# A minibinder against a Streptomyces SRPBCC family protein

The target is an SRPBCC family protein from Streptomyces, possibly a single domain of it.

Target sequence: MPAAAVSLAADCRAGPAGCYDLYTYGYTLGLHPFTGPDAVRRQLTDHFWLFPVSGGCAGRIRAGARCELLGGNPVEVEYIGDDFFQINTLPGHQLGRGMHIRFAFSRTLGFHTMTVRAWQDRPTDCTGEAFCNGVNRAFAWVTWRVLAKTLRFTAYAA

The site centers on a helical stretch from A130 to R152, where hydrophobic residues such as F131, V135, F139 and W141 lie among charged ones. Neighboring loops and strands contribute V53, L70, Q94 and L95. The binder is a 66-residue minibinder with three helices.

Starting binder: MKSEFSNEELAKELEEIVKKYPAKDGDDMDNETLIEILEELLKFVDKFPISPFKKLFEKIIEFLKN

The two are predicted to dock like this:
Amino acid sequence: MPAAAVSLAADCRAGPAGCYDLYTYGYTLGLHPFTGPDAVRRQLTDHFWLFPVSGGCAGRIRAGARCELLGGNPVEVEYIGDDFFQINTLPGHQLGRGMHIRFAFSRTLGFHTMTVRAWQDRPTDCTGEAFCNGVNRAFAWVTWRVLAKTLRFTAYAA
Amino acid sequence: MKSEFSNEELAKELEEIVKKYPAKDGDDMDNETLIEILEELLKFVDKFPISPFKKLFEKIIEFLKN
């Protein structure tokens, strides 16, 4: 009795399966064999002003919190796990509601990577249109590169 | 006069801008390079004045300068 027979609509809060995929980017954070990826996640979520578009989401974020990112873009913190956290856009966000962005941290043979994956419940006016979604993807690529650079200097220098 | 570029062609031009800066090959990308990428993206997006991203690009540039 597989769960597929029960799941007629995708649960996009749980993951991207069956949802509108937007991008997956990976960023190296360097060789740090004695730091856990959970410590990197904590550094960011405890000091969220490190997040380049933090806006009104400063300090320590917690699961279930709602705040406005840069430009008055409302989000909620869906999950904070050991080595990842996930946000979801709310009604009023410029890119549309229901965009889930997961920031995951990993260590393989001492090398750290941040993986950022975004997906959406369904395409919006912007993300469903090739040019506007192209700008979204380019903006995200650069923005998360800025985050990775910030973490290289703040999550491991302490 | 109607636009001579399709949205798909514009999206491809955006990808070409990003490809100029191969992130996989560098250990780190300095703030001047990140600002250059953002300014190039901003100039491209400015050609289309109805864009939700202009203010966001400008704020990220401010973040990198501070």
């Amino acid at each position: 009795m597989p769960a597929a027979a029960v799941s007629l609509a995708a649960d996009c809060r749980a993951g991207p399966a069956g949802c509108y995929d937007l991008y997956t980017y990976g960023y190296t954070l360097g060789l740090h064999p004695f730091t856990g990826p959970d410590a990197v996640r904590r550094q960011l979520t405890d000091h969220f002003w490190l997040f380049p578009v933090s806006g009104g989401c400063a300090g320590r974020i917690r699961a279930g919190a709602r705040c406005e990112l840069l430009g008055g873009n409302p989000v909620e913190v869906e999950y904070i796990g050991d080595d990842f956290f996930q946000i979801n856009t709310l009604p009023g966000h410029q890119l549309g509601r229901g965009m889930h962005i997961r920031f995951a941290f990993s260590r393989t043979l001492g090398f750290h990577t941040m993986t950022v994956r975004a997906w959406q419940d369904r395409p919006t006016d912007c993300t469903g249109e090739a040019f506007c979604n192209g700008v979204n993807r380019a903006f995200a690529w650069v923005t998360w590169r800025v985050l990775a650079k910030t973490l290289r200097f703040t999550a491991y220098a302490a | 006069m109607k636009s001579e570029f399709s949205n798909e062609e514009l999206a491809k031009e955006l990808e070409e801008i990003v490809k100029k800066y191969p992130a996989k090959d560098g250990d780190d990308m300095d703030n001047e390079t990140l600002i250059e990428i953002l300014e190039e993206l901003l100039k491209f997006v400015d050609k289309f004045p109805i864009s939700p991203f202009k203010k966001l690009f400008e704020k990220i540039i401010e973040f990198l300068k501070n």

No binder here has been made or tested; structures and binding effects alike are computed. Each trial edits the working design, the best so far, and is compared with it.

## Trial 1: L14→Q/M29→E/F53→K

Binder L14, in helix 1, touches target G134 and V135. In the loops, M29 meets target R145 and K149, while F53 nestles among target L95, C126, V135, N136 and F139.

With these edits, the binder is predicted to bind less avidly, and they are dropped. The complex cannot be modelled reliably. Replacing hydrophobic side chains with polar ones plausibly costs buried surface, but no single edit can be blamed.

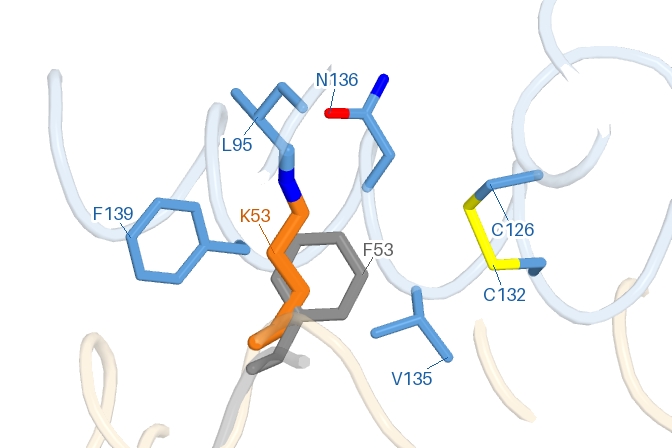
F53→K near target L95, V135 and F139, with the old side chain gray, the new one orange and target residues blue. Dashes in these pictures mark polar contacts in a single prediction; the description keeps to bonds found in a majority of the models.

## Trial 2: F53→M

Only binder F53 changes, in the loop before helix 3, where its ring lies between target L95, V135 and F139.

The modelled interface is plausibly less stable, and F53 stays. Again the binder's placement is uncertain. Methionine is hydrophobic too, so the position probably needs more than that: perhaps the breadth and rigidity of a ring.

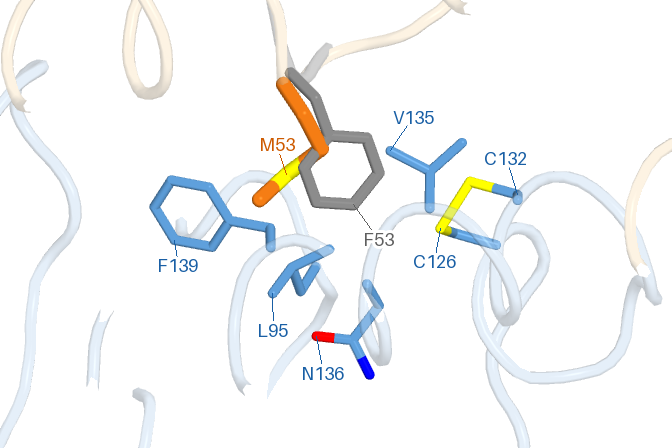
F53→M near target L95, C126, V135 and F139.

## Trial 3: E15→D/I60→M

Binder E15, in helix 1, has no lasting target contact. I60, in helix 3, touches target P52, V53 and F139.

The predicted effect is favorable for binding, and both edits enter the working design. D15 forms a salt bridge with target R137, while M60 keeps V53 and F139 and trades P52 for T143. A better-placed charge or a more adaptable hydrophobic chain could explain the gain.

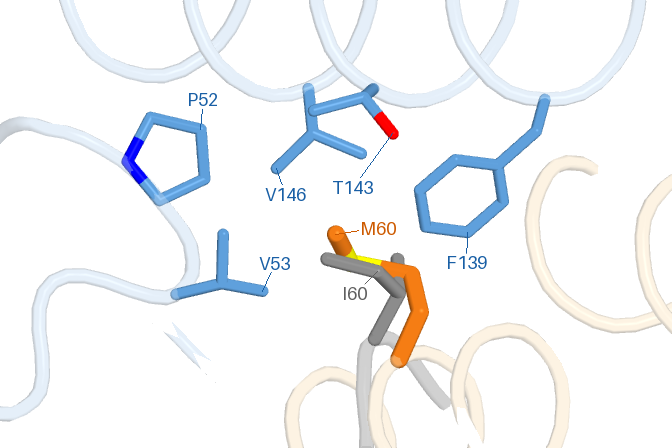
I60→M near target P52, V53, F139 and T143.

## Trial 4: P22→H

Binder P22, at the end of helix 1, only grazes target R145.

In this variant, predicted recognition of the target is improved, and H22 is carried forward. It lies against target W141 and hydrogen-bonds to it. An aromatic yet polar side chain seems to suit this tryptophan, offering interactions that proline cannot.

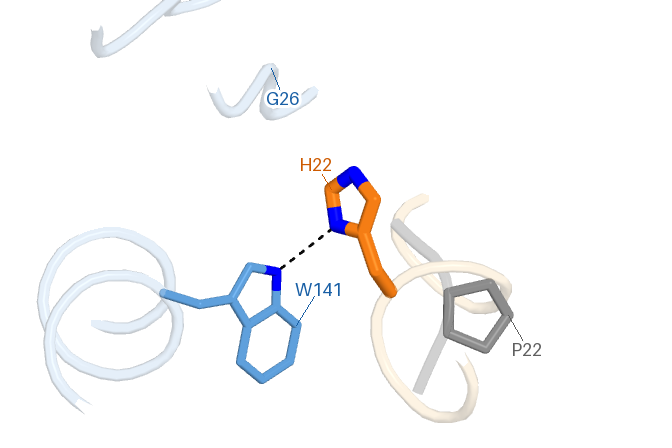
P22→H near target G26 and W141.

## Trial 5: L38→Y/L56→N

Binder L38, in helix 2, touches target V142. L56, in helix 3, touches target L70 and F139.

What the pair does, by prediction, is boost binding, and both edits are kept. Y38 spans target F139, V142 and V146 and hydrogen-bonds to T143 at both side chain and backbone. N56 retains F139 and hydrogen-bonds to target Q94. Each seems to find a polar partner beside the hydrophobic surface, though their contributions cannot be separated.

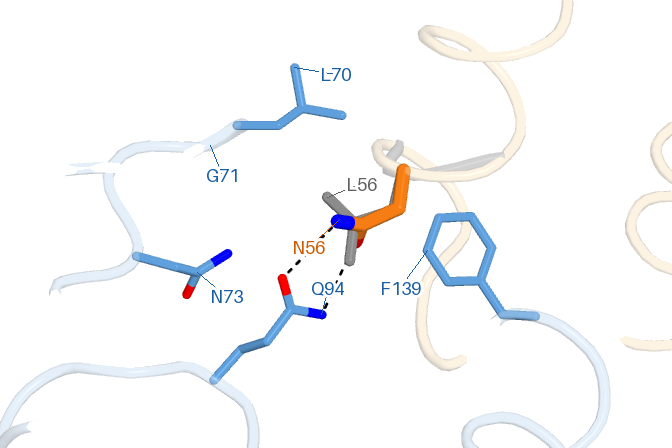
L56→N near target L70, Q94 and F139.

## Trial 6: L14→W

Binder L14 now rests against target F131, G134 and V135.

With tryptophan in place, the binder is predicted to underperform the working design by a wide margin, so L14 stays. W14 touches target G134 and A138 but loses F131 and V135, and binder N7 and E8 lose their packing at target E129–F131. The large ring probably pries helix 1 away.

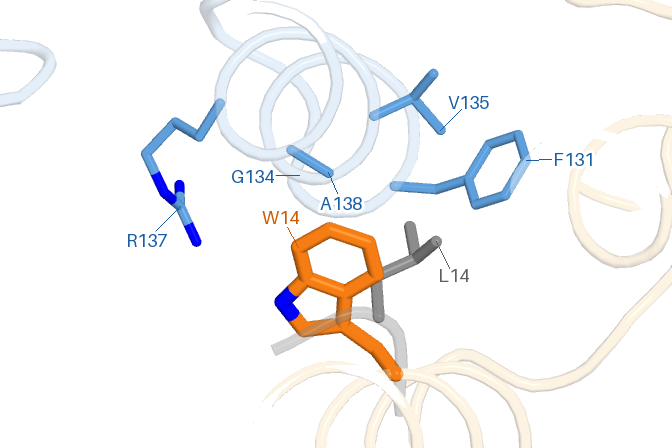
L14→W near target F131, G134, V135 and A138.

## Trial 7: D27→L/F57→Y

Binder D27, in the loop after helix 1, hydrogen-bonds to target T28 and, through its backbone, to R152. F57, in helix 3, lies against target V135 and F139.

With these edits, the binder is expected to bind far less avidly, and neither is kept. L27 loses those bonds and merely brushes target R145. Y57 keeps its neighbors and adds a hydrogen bond to the V135 backbone. Lost polar anchoring, or a hydroxyl crowded into hydrophobic surroundings, may outweigh that bond.

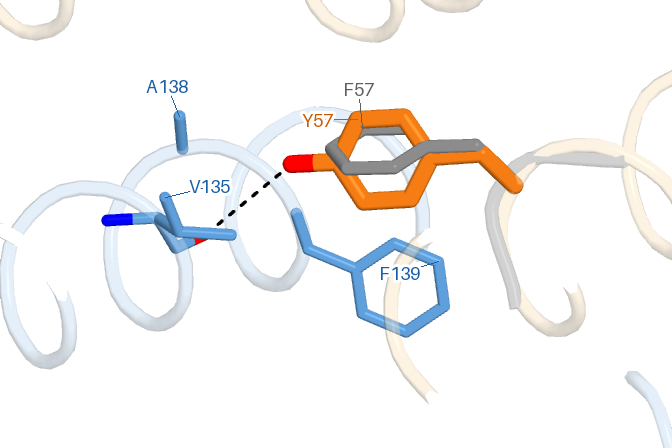
F57→Y near target V135, A138 and F139.

## Trial 8: V18→E/F57→L

Binder V18, in helix 1, touches target A138 and W141, while F57 covers target V135 and F139.

The modelled interface is much less stable, and the pair is discarded. E18 leaves both partners for a glancing contact with target Y25, and L57 reaches only F139. A charge on a hydrophobic face and a smaller side chain at 57 could each loosen the fit.

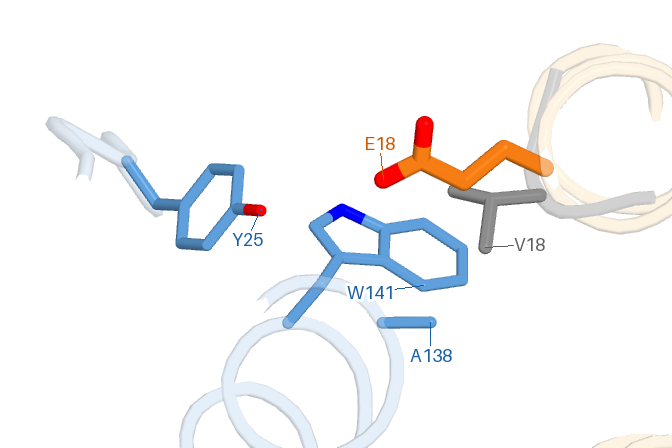
V18→E near target Y25, A138 and W141.

## Trial 9: I37→W/P52→L/F53→I

Binder I37, in helix 2, touches target V142. Binder P52 meets target F131, C132 and V135, and F53 meets L95, V135, N136 and F139.

The computed effect is unfavorable for binding, and the working design stands. W37 adds target W141 and L52 shifts to Q94 and C126, but I53 retains only V135. This fits a need for the ring at 53, although removing proline may also reshape the loop.

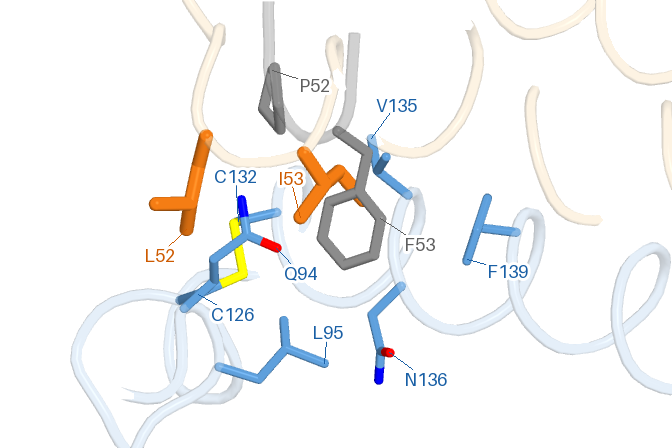
P52→L/F53→I near target Q94, L95, C126, V135 and F139.

## Trial 10: F48→M

Binder F48, in the loop after helix 2, touches target F131.

Predicted recognition is about equal to that of the working design, which keeps F48. M48 holds F131 and adds target C132, while binder V45 loses target V135. Here a flexible hydrophobic chain can apparently stand in for a ring.

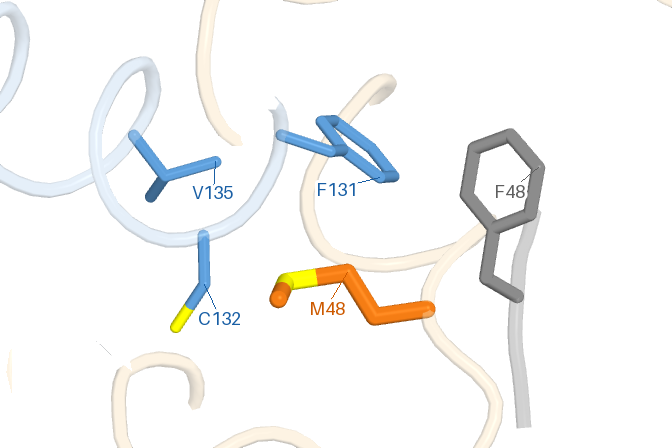
F48→M near target F131, C132 and V135.

## Trial 11: N7→I/L34→N/F57→L

Binder N7, early in helix 1, hydrogen-bonds to target E129 and touches F131. L34, in helix 2, meets target R145 and V146, and F57 meets V135 and F139.

What these edits are predicted to do is reduce binding, and they are set aside. N34 gains a hydrogen bond to R145, but I7 cannot bond to E129 and L57 again loses V135. The D15 salt bridge to target R137 also disappears, suggesting that helix 1 sits less securely.

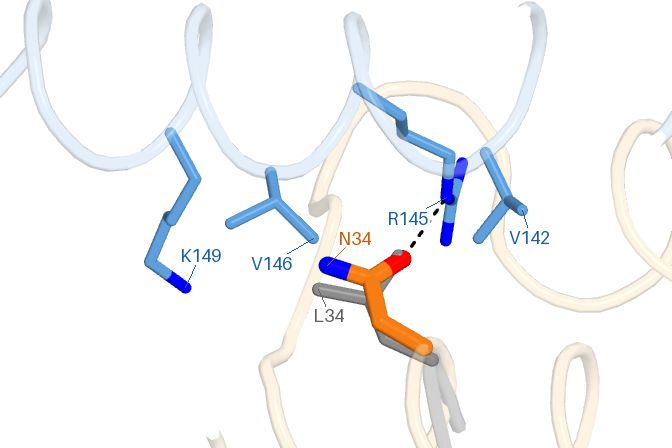
L34→N near target V142, R145, V146 and K149.

## Trial 12: N7→Q/V45→N/F57→L

Binder N7 engages target E129 and F131. V45, in helix 2, shares target V135 with F57.

With these edits in place, the binder falls far short of the working design in prediction, and none is retained. Q7 touches F131 without bonding to E129, N45 makes no lasting contact, and L57 keeps only target F139. Weaker cover of V135 is a plausible cause. Every variant with L57 fares worse, but always in company with other edits.

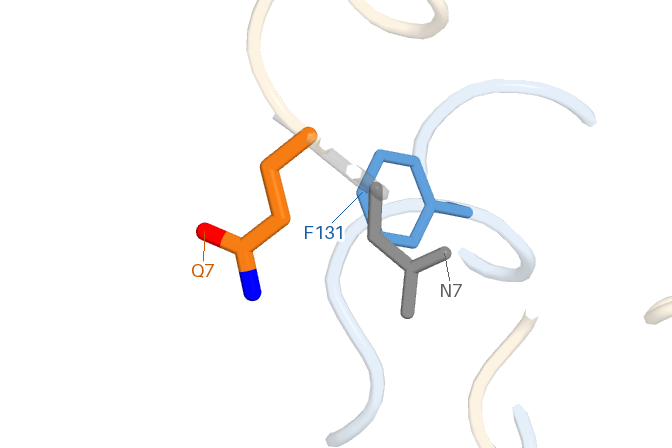
N7→Q near target F131, with the old binder laid onto the new pose.

## Trial 13: L10→V/D27→E

Binder L10, in helix 1, touches target F131, and D27 hydrogen-bonds to target T28 and R152.

With this pair, the binder is expected to bind less avidly, so both edits are dropped. V10 still reaches F131, but E27 loses the hydrogen bonds and only skims R152. Since the charge is unchanged, aspartate's shorter reach may matter, though V10 could share the blame.

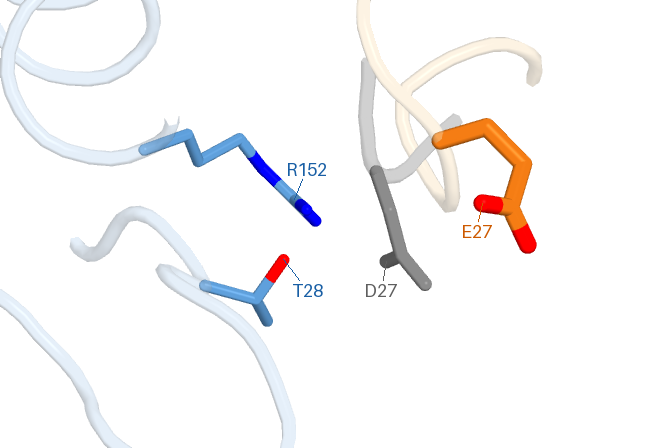
D27→E near target T28 and R152.

## Trial 14: A11→N/F48→H

Binder A11, in helix 1, lies lightly against target A130, G134 and R137. F48 touches target F131.

The interface is predicted to be far less stable, and both edits are discarded. N11 hydrogen-bonds to the A130 backbone and H48 still meets F131, yet binder N7 and E8 lose their packing. Extra bulk at 11 may displace helix 1, or histidine may be too polar at 48.

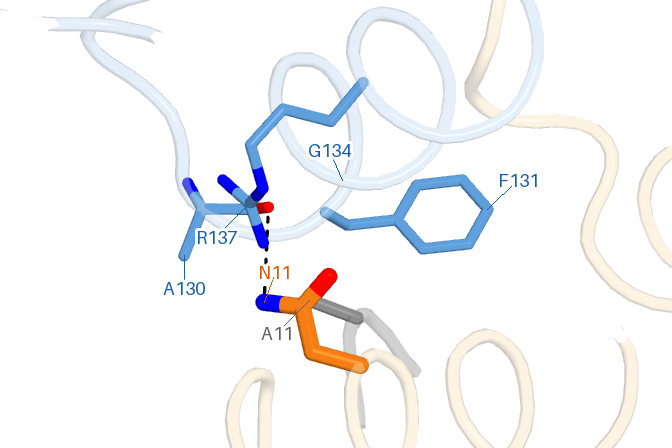
A11→N near target A130, F131, G134 and R137.

## Trial 15: M29→Q/N31→D

Binder M29 touches target R145, and N31, at the start of helix 2, just reaches target K149.

The predicted effect is roughly neutral for binding, and the working design is unchanged. Q29 keeps R145, and D31 forms a salt bridge with K149. At this edge of the site, competition from water may leave an ion pair little net value.

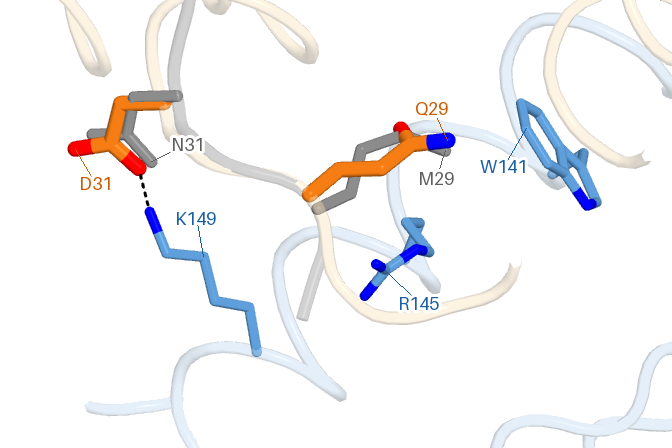
M29→Q/N31→D near target W141, R145 and K149.

## Trial 16: K2→I/N7→S/L10→K

Binder K2, near the N-terminus, has no lasting target contact. N7 hydrogen-bonds to target E129, and both N7 and L10 touch F131.

In this variant, predicted recognition improves on the working design, and all three edits are kept. I2 still makes no steady contact. S7 preserves the E129 bond and touches target A130 and F131, while K10 meets F131, presumably through its hydrocarbon stem. These modest changes do not clearly explain the gain.

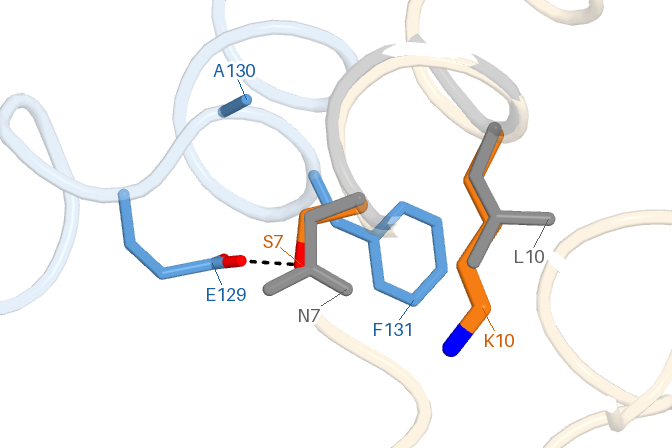
N7→S/L10→K near target E129, A130 and F131.

## The final design

The best design carries K2→I/N7→S/L10→K/E15→D/P22→H/L38→Y/L56→N/I60→M. It is predicted to bind far better than the starting design, and its interface is modelled with confidence.

Final binder: MISEFSSEEKAKELDEIVKKYHAKDGDDMDNETLIEIYEELLKFVDKFPISPFKKNFEKMIEFLKN

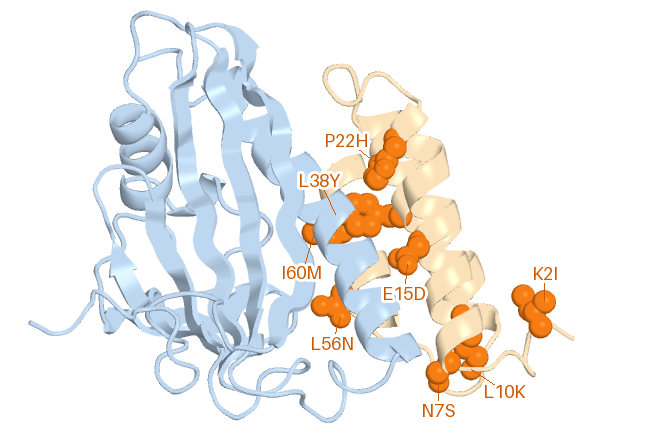
The final complex, with the target pale blue, the binder pale orange and side chains that differ from the start as orange spheres.

## What this target wants

The predictions favor close hydrophobic cover of the target's helical stretch. Binder F53 and F57 lie over target V135 and F139, L14 fits against G134, and V18 and V45 extend the surface. Position 48 accepts phenylalanine or methionine beside target F131. The best single-edit evidence supports phenylalanine at 53, leucine over tryptophan at 14, and histidine at 22 against target W141.

Around this core, the favored designs pair binder serine or asparagine at 7 with target E129, D15 with R137, D27 with T28 and R152, Y38 with T143, and N56 with Q94, while M60 adds flexible packing on F139. Support for these comes from combined edits and is less certain.

The predictions argue against added bulk where helix 1 lies close to the target, against losing the ring at 53, and, more tentatively, against changing F57 or placing polar side chains at 18 and 45. A new hydrogen bond or salt bridge does not by itself predict stronger binding, particularly when existing packing is lost.